The starting design is a 63-residue minibinder whose two helices, joined by a short loop, lie against the bacterial 3-hydroxyacyl-[acyl-carrier-protein] dehydratase FabZ.

Target sequence: MLDIKEIMKILPHRFPFLLVDRVLEITPDKIRAVKNVSMNEPFFQGHFPGHPVMPGVLIVEALAQCAGIHTISTSGEDAPENMLTLFMGVDGVKFRKQVVPGDQLEMVVTIIRKKGKIVKAKGEAFVDGQLACEGELTAMMTVPE

Starting binder: QEFADGQRADHRELMEQIVEGMRIYMEKNGLDMEDFKLFKEKKLEAAAKIAEAQIELFEELAQ

A model of the two together, with the target as the first chain:
């Protein structure tokens, strides 16, 4: 389990775009984490009056951050210092329910494969046990020169 | 339509903010800016796909 201070040591993202609040579990091929969705978040400004809905790009970004945490946490001592995982793309993205203030987004990211510096993973986001978003994530590992 | 165009604009704007934050971080920490250029291109392409997928859900719920 990782708290926000531990997450901040792994990811470079900061307010308002650090989107993972707590990591519940990391296994060799999977990460499970949560984000609490509240009405005070800046991305609800203007989206939409009377109908606050979490933008899909941020749901997918949260899943990508989970993949980044997993990749960095599982790279071991062989990982270069300051390794960064860059989210590069998504395939098969589908939204099945809206995510709104008051929801807790439970994110499960499963590593499909790693080849060279490319990581492919399945991302799934749930609200109240129901699938809200799914997609295949592609990320690239990069290191300082 | 106006609603869908608003959705596409909001998604692009948010993704552009994320990309700018990453540009600043990568420059400051000596990461390869050719990697950033590819990341930016692919990220903006992804944002468009994601916007269309979420618009599909909104339209489905409005029926």

The binder's first helix runs from target Phe48 past Pro55 and Phe17 to Leu84. Its loop meets the target's C-terminal end, and its second helix returns over target Met88 and Phe95 to Gln98. All structures here are computed predictions, and each outcome is calculated from the modelled interface rather than measured.

## Trial 1: Positions 18 and 35

What happens with I18M+D35A? The predicted effect is neutral, so the starting design stays. Binder Met18 keeps isoleucine's contacts with target Phe17 and Glu61 and adds Leu58. Binder Ala35 gives up aspartate's salt bridge to target Lys117 and hydrogen bond to Thr142. The swaps may offset each other, or neither may matter much.

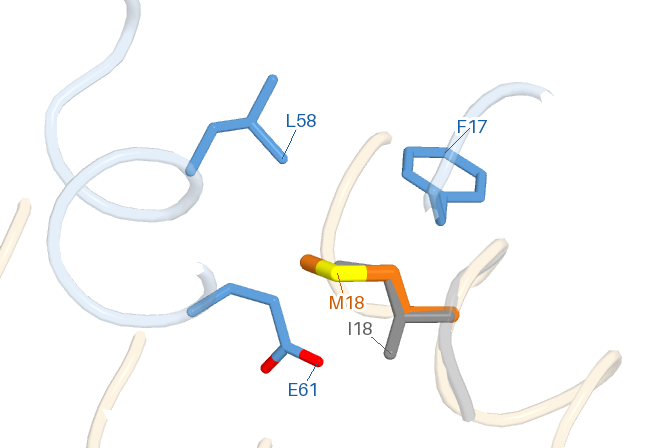
I18M, with the old side chain in gray, the new one in orange, and target Phe17, Leu58 and Glu61 in blue. Throughout, dashed lines are the polar contacts of just the one model drawn; the description keeps to bonds found in a majority of the models.

## Trial 2: Position 10

How does D10L fare in the first helix? Its predicted effect is positive, and it is carried forward. Aspartate rested against target His47, while leucine reaches Pro55 as well. A nonpolar side chain probably suits these rings better than a charge that is costly to shield from water.

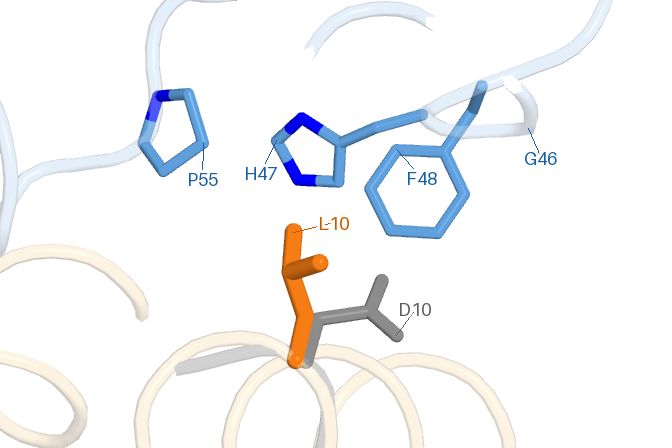
D10L beside target His47, Phe48 and Pro55.

## Trial 3: Positions 35 and 39

What about D35L+F39Y? The pair has a positive predicted effect and joins the best design so far. Binder Leu35 trades aspartate's hydrogen bond to target Thr142 for packing against it, keeps Met140 and adds Leu86. Binder Tyr39 stays on target Leu86 and here touches Met88 in place of Phe87. Fuller coverage of this greasy patch may explain the gain, though neither swap can be credited alone.

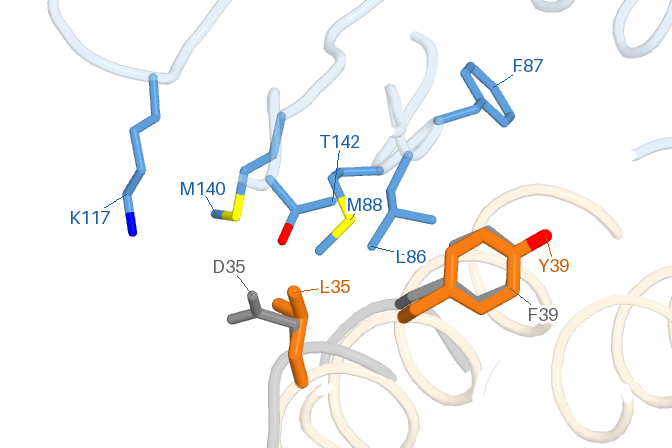
D35L+F39Y among target Leu86, Phe87, Met88, Met140 and Thr142.

## Trial 4: Position 60

Does reversing a charge with E60K matter? The predicted effect is neutral, and binder Glu60 stays. Neither side chain makes lasting contact with the target, which probably explains the indifference.

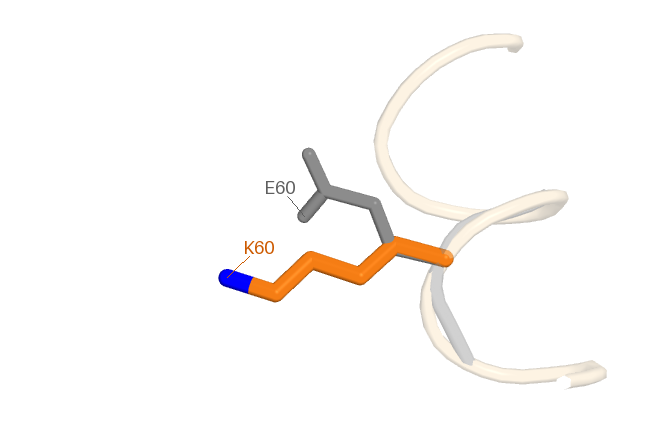
E60K, with no target residue near enough to show.

## Trial 5: Position 31

What does L31F do in the loop? The predicted effect is positive, so the swap is kept. In the best design so far, leucine touched only target Pro144, whereas phenylalanine also meets Leu84, Thr142 and Val143. Binder Gly30 regains a backbone hydrogen bond to target Glu145, suggesting that the broad ring helps seat the loop.

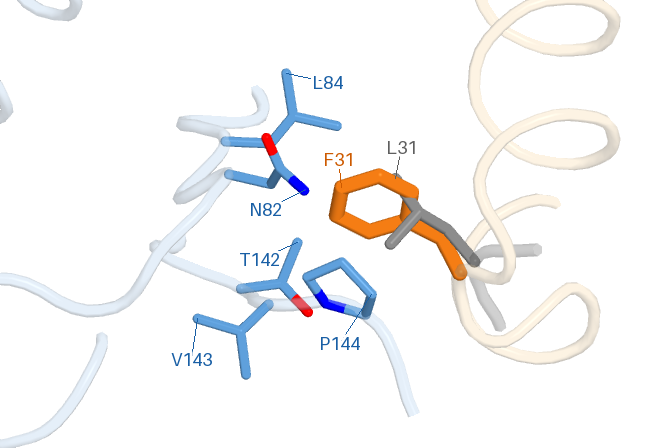
L31F near target Leu84, Thr142, Val143 and Pro144.

## Trial 6: Position 42

And if K42R exchanges one basic residue for another? This time the predicted effect is neutral, and lysine remains. Both side chains lie against target Met88 without forming a salt bridge, so arginine's charged head seems to add little.

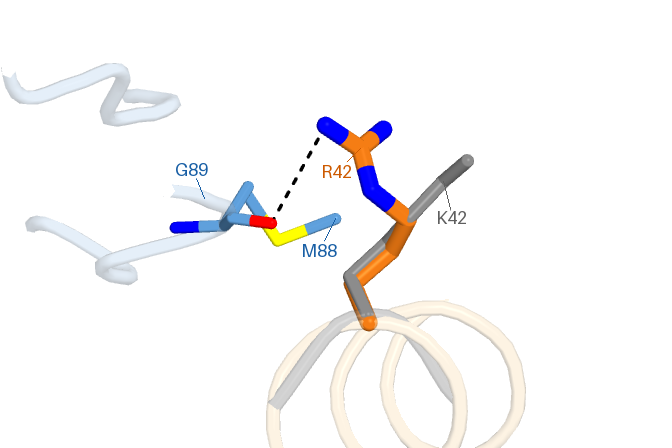
K42R next to target Met88 and Gly89.

## Trial 7: Position 31 again

What comes of adding a hydroxyl with F31Y? The swap is neutral in its predicted effect, leaving binder Phe31 in place. Tyrosine preserves the ring's packing and adds a hydrogen bond to the backbone of target Asn82. That bond may merely replace one with water.

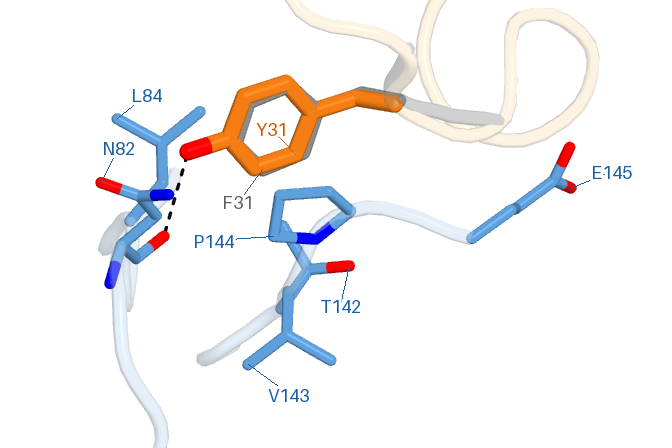
F31Y with target Asn82, Leu84, Thr142, Val143 and Pro144.

## Trial 8: Positions 53 and 58

Suppose A53F+F58T adds one ring and removes another? The predicted effect is negative, and both swaps are dropped. Binder Phe53 touches target Val93 and Phe95, just as alanine did. Binder Thr58 loses phenylalanine's contact with target Val53 and only grazes Gln98. Lost packing at 58, crowding at 53, or both could be responsible.

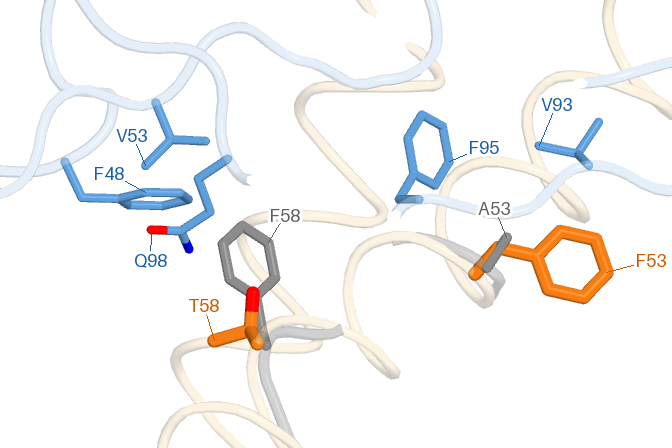
A53F+F58T near target Val53, Val93, Phe95 and Gln98.

## Trial 9: Position 61

How does L61F play out near the binder's end? It has a negative predicted effect, so leucine stays. Leucine lay against target Gln98, but phenylalanine finds no stable partner. The rigid ring may be unable to settle where the branched chain did.

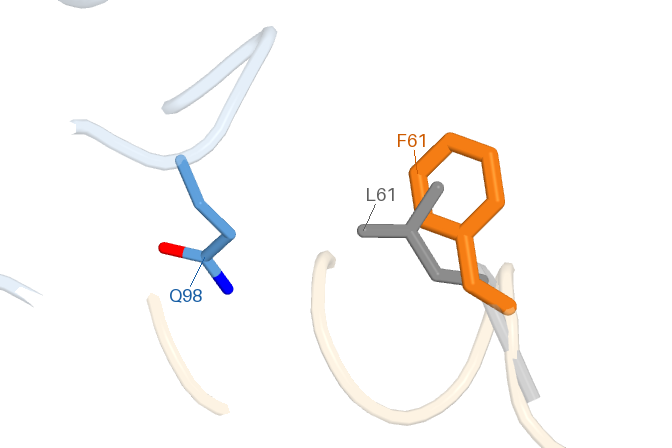
L61F beside target Gln98.

## Trial 10: Position 39

What if Y39L removes an aromatic ring? The predicted effect is neutral, and tyrosine is retained. In the best design so far, tyrosine touches target Leu86, Phe87 and Met88, and leucine keeps all but Phe87. Nonpolar bulk appears sufficient here.

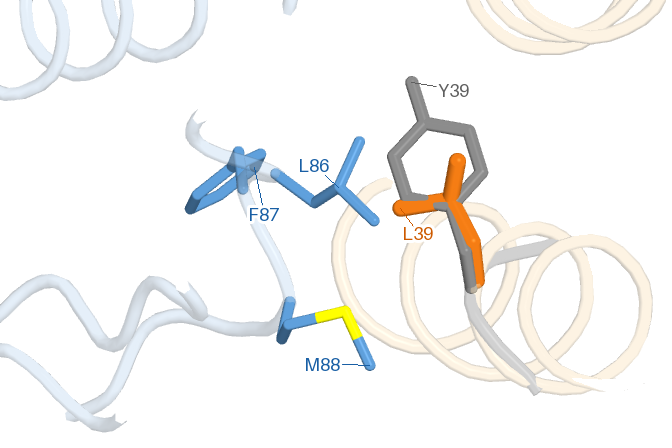
Y39L against target Leu86, Phe87 and Met88.

## Trial 11: Position 1

What would you expect from Q1S? The predicted effect is positive, and serine is carried forward. Neither residue holds a contact with the target. Far away, target Gln98 gains a hydrogen bond from binder Gln54 and loses its contact with binder Leu61. That bond also appeared with K42R and L61F, so the contacts do not explain this result.

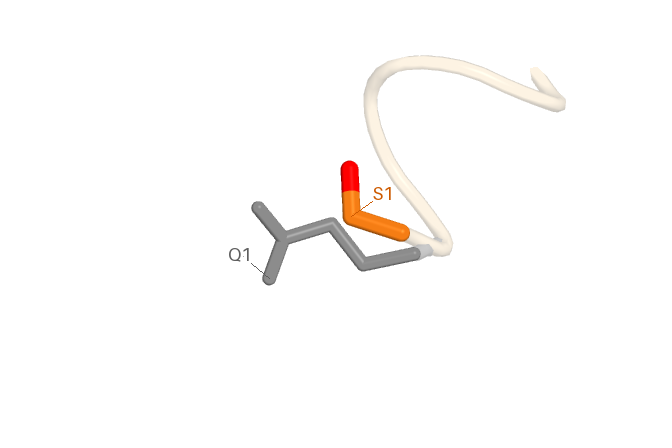
Q1S, with no target residue within drawing range.

## Trial 12: Position 46

How does the second helix take A46R? Here the predicted effect is negative, and alanine stays. Alanine sat against target Phe87, while arginine meets Val90 instead. Binder Lys43 also loses its packing against target Phe87. The long, charged side chain may disturb a close fit.

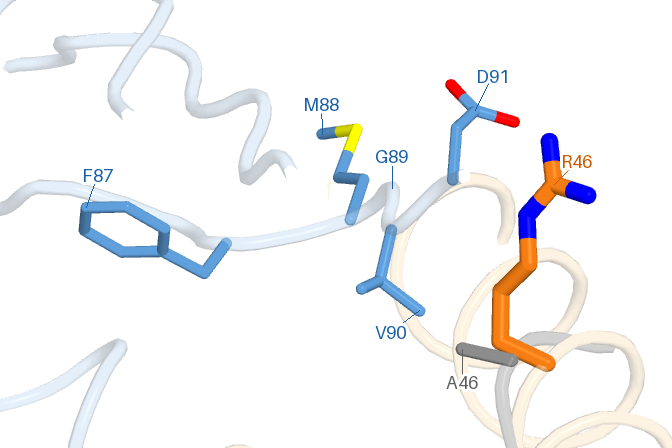
A46R near target Phe87, Val90 and Asp91.

## Trial 13: Position 18

Does trimming a carbon with I18V change anything? With a neutral predicted effect, the swap is not kept. Valine holds on to target Phe17 but no longer reaches Glu61. Isoleucine, methionine and valine all touch Phe17, which may be the contact that counts.

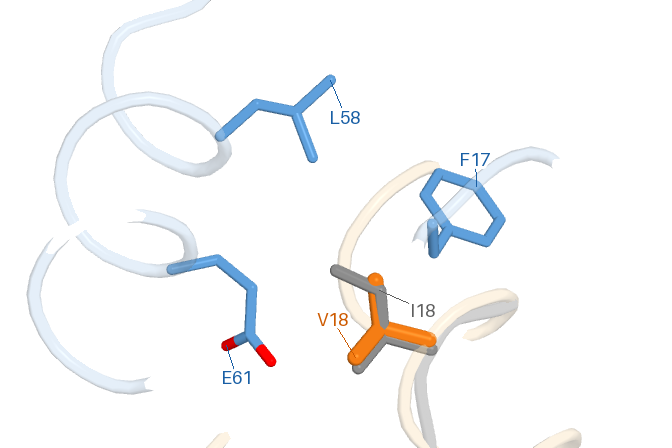
I18V with target Phe17, Leu58 and Glu61.

## Trial 14: Position 22

What follows when M22K introduces a charge? The predicted effect comes out neutral, so methionine remains. Lysine keeps target Leu86, loses Leu84, and turns packing against His13 into a hydrogen bond. The new bond may balance the packing lost here and at binder Leu35 and Tyr39.

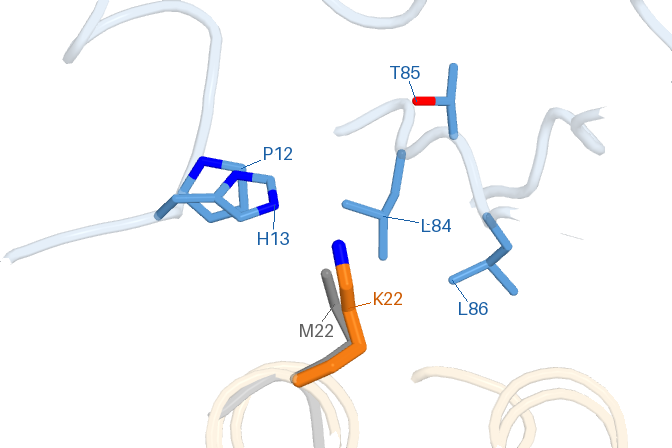
M22K among target His13, Leu84 and Leu86.

## Trial 15: Position 25

Where does Y25I lead? To a neutral predicted effect, and tyrosine stays. Tyrosine spans target Pro12 and Leu84, while isoleucine reaches only Pro12. The extra reach seems to contribute little.

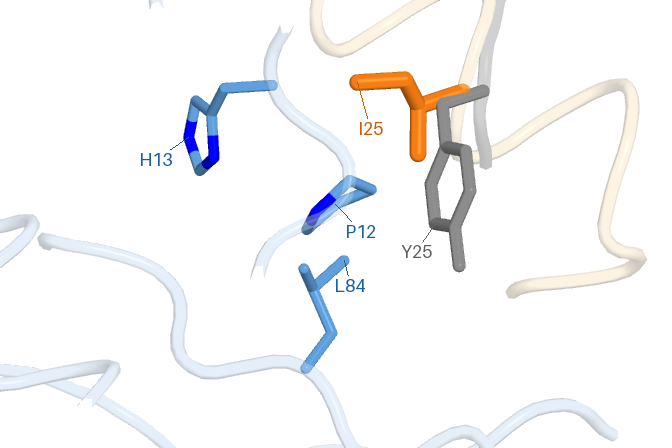
Y25I beside target Pro12, His13 and Leu84.

## Trial 16: Positions 3 and 46

What does F3L+A46V bring? Together their predicted effect is neutral, and neither is kept. Binder Leu3 preserves the contact with target Phe48. Binder Val46 adds target Gly89 and Val90 to alanine's Phe87, but binder Ile50 loses Val90 and binder Tyr39 loses Phe87. Packing seems to be redistributed rather than increased.

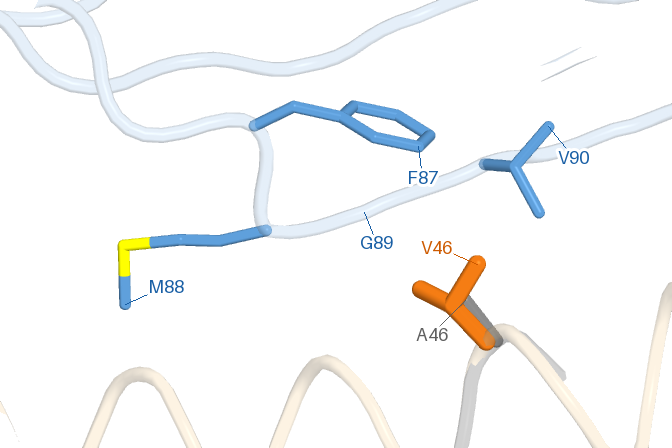
A46V near target Phe87, Gly89 and Val90.

## What this target wants

The best design overall carries Q1S+D10L+L31F+D35L+F39Y. Relative to the start, the predicted effect is strongly positive, and the interface is modelled with confidence.

Final binder: SEFADGQRALHRELMEQIVEGMRIYMEKNGFDMELFKLYKEKKLEAAAKIAEAQIELFEELAQ

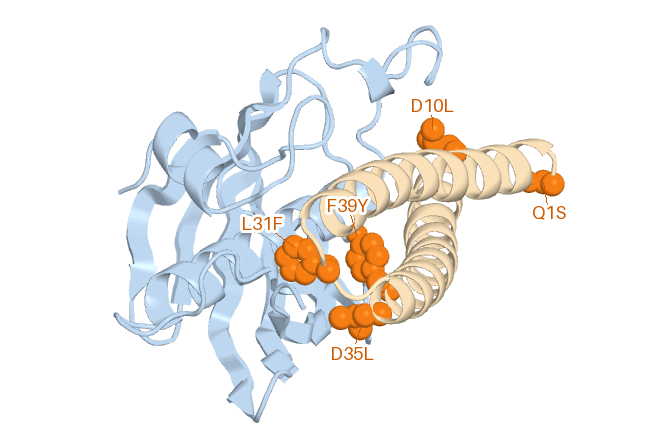
The final complex, with the target in pale blue, the binder in pale orange and the side chains that differ from the start as orange spheres.

The predictions favor nonpolar side chains that fit their patch: leucine at binder position 10 against target His47 and Pro55, and an aromatic ring at 31 against target Leu84 and Pro144. They also favor binder Leu35 together with a bulky residue at 39, covering target Leu86, Met88 and Met140.

Several untested positions also carry the modelled interface. Binder Leu14, Ile50 and Leu57 supply nonpolar packing around target Phe17, Val57 and Phe95. Binder His11 and Gln54 form hydrogen bonds to the backbone of target Gly56, while binder Lys43 and Lys49 pair with target Glu61 and Asp91, respectively.

Elsewhere on the binder, the predictions favor serine at 1, a small residue at 46 and leucine at 61. They argue against arginine at 46, phenylalanine at 61 and the A53F+F58T pair, and show no clear reward for the added hydrogen bonds at 22 and 31.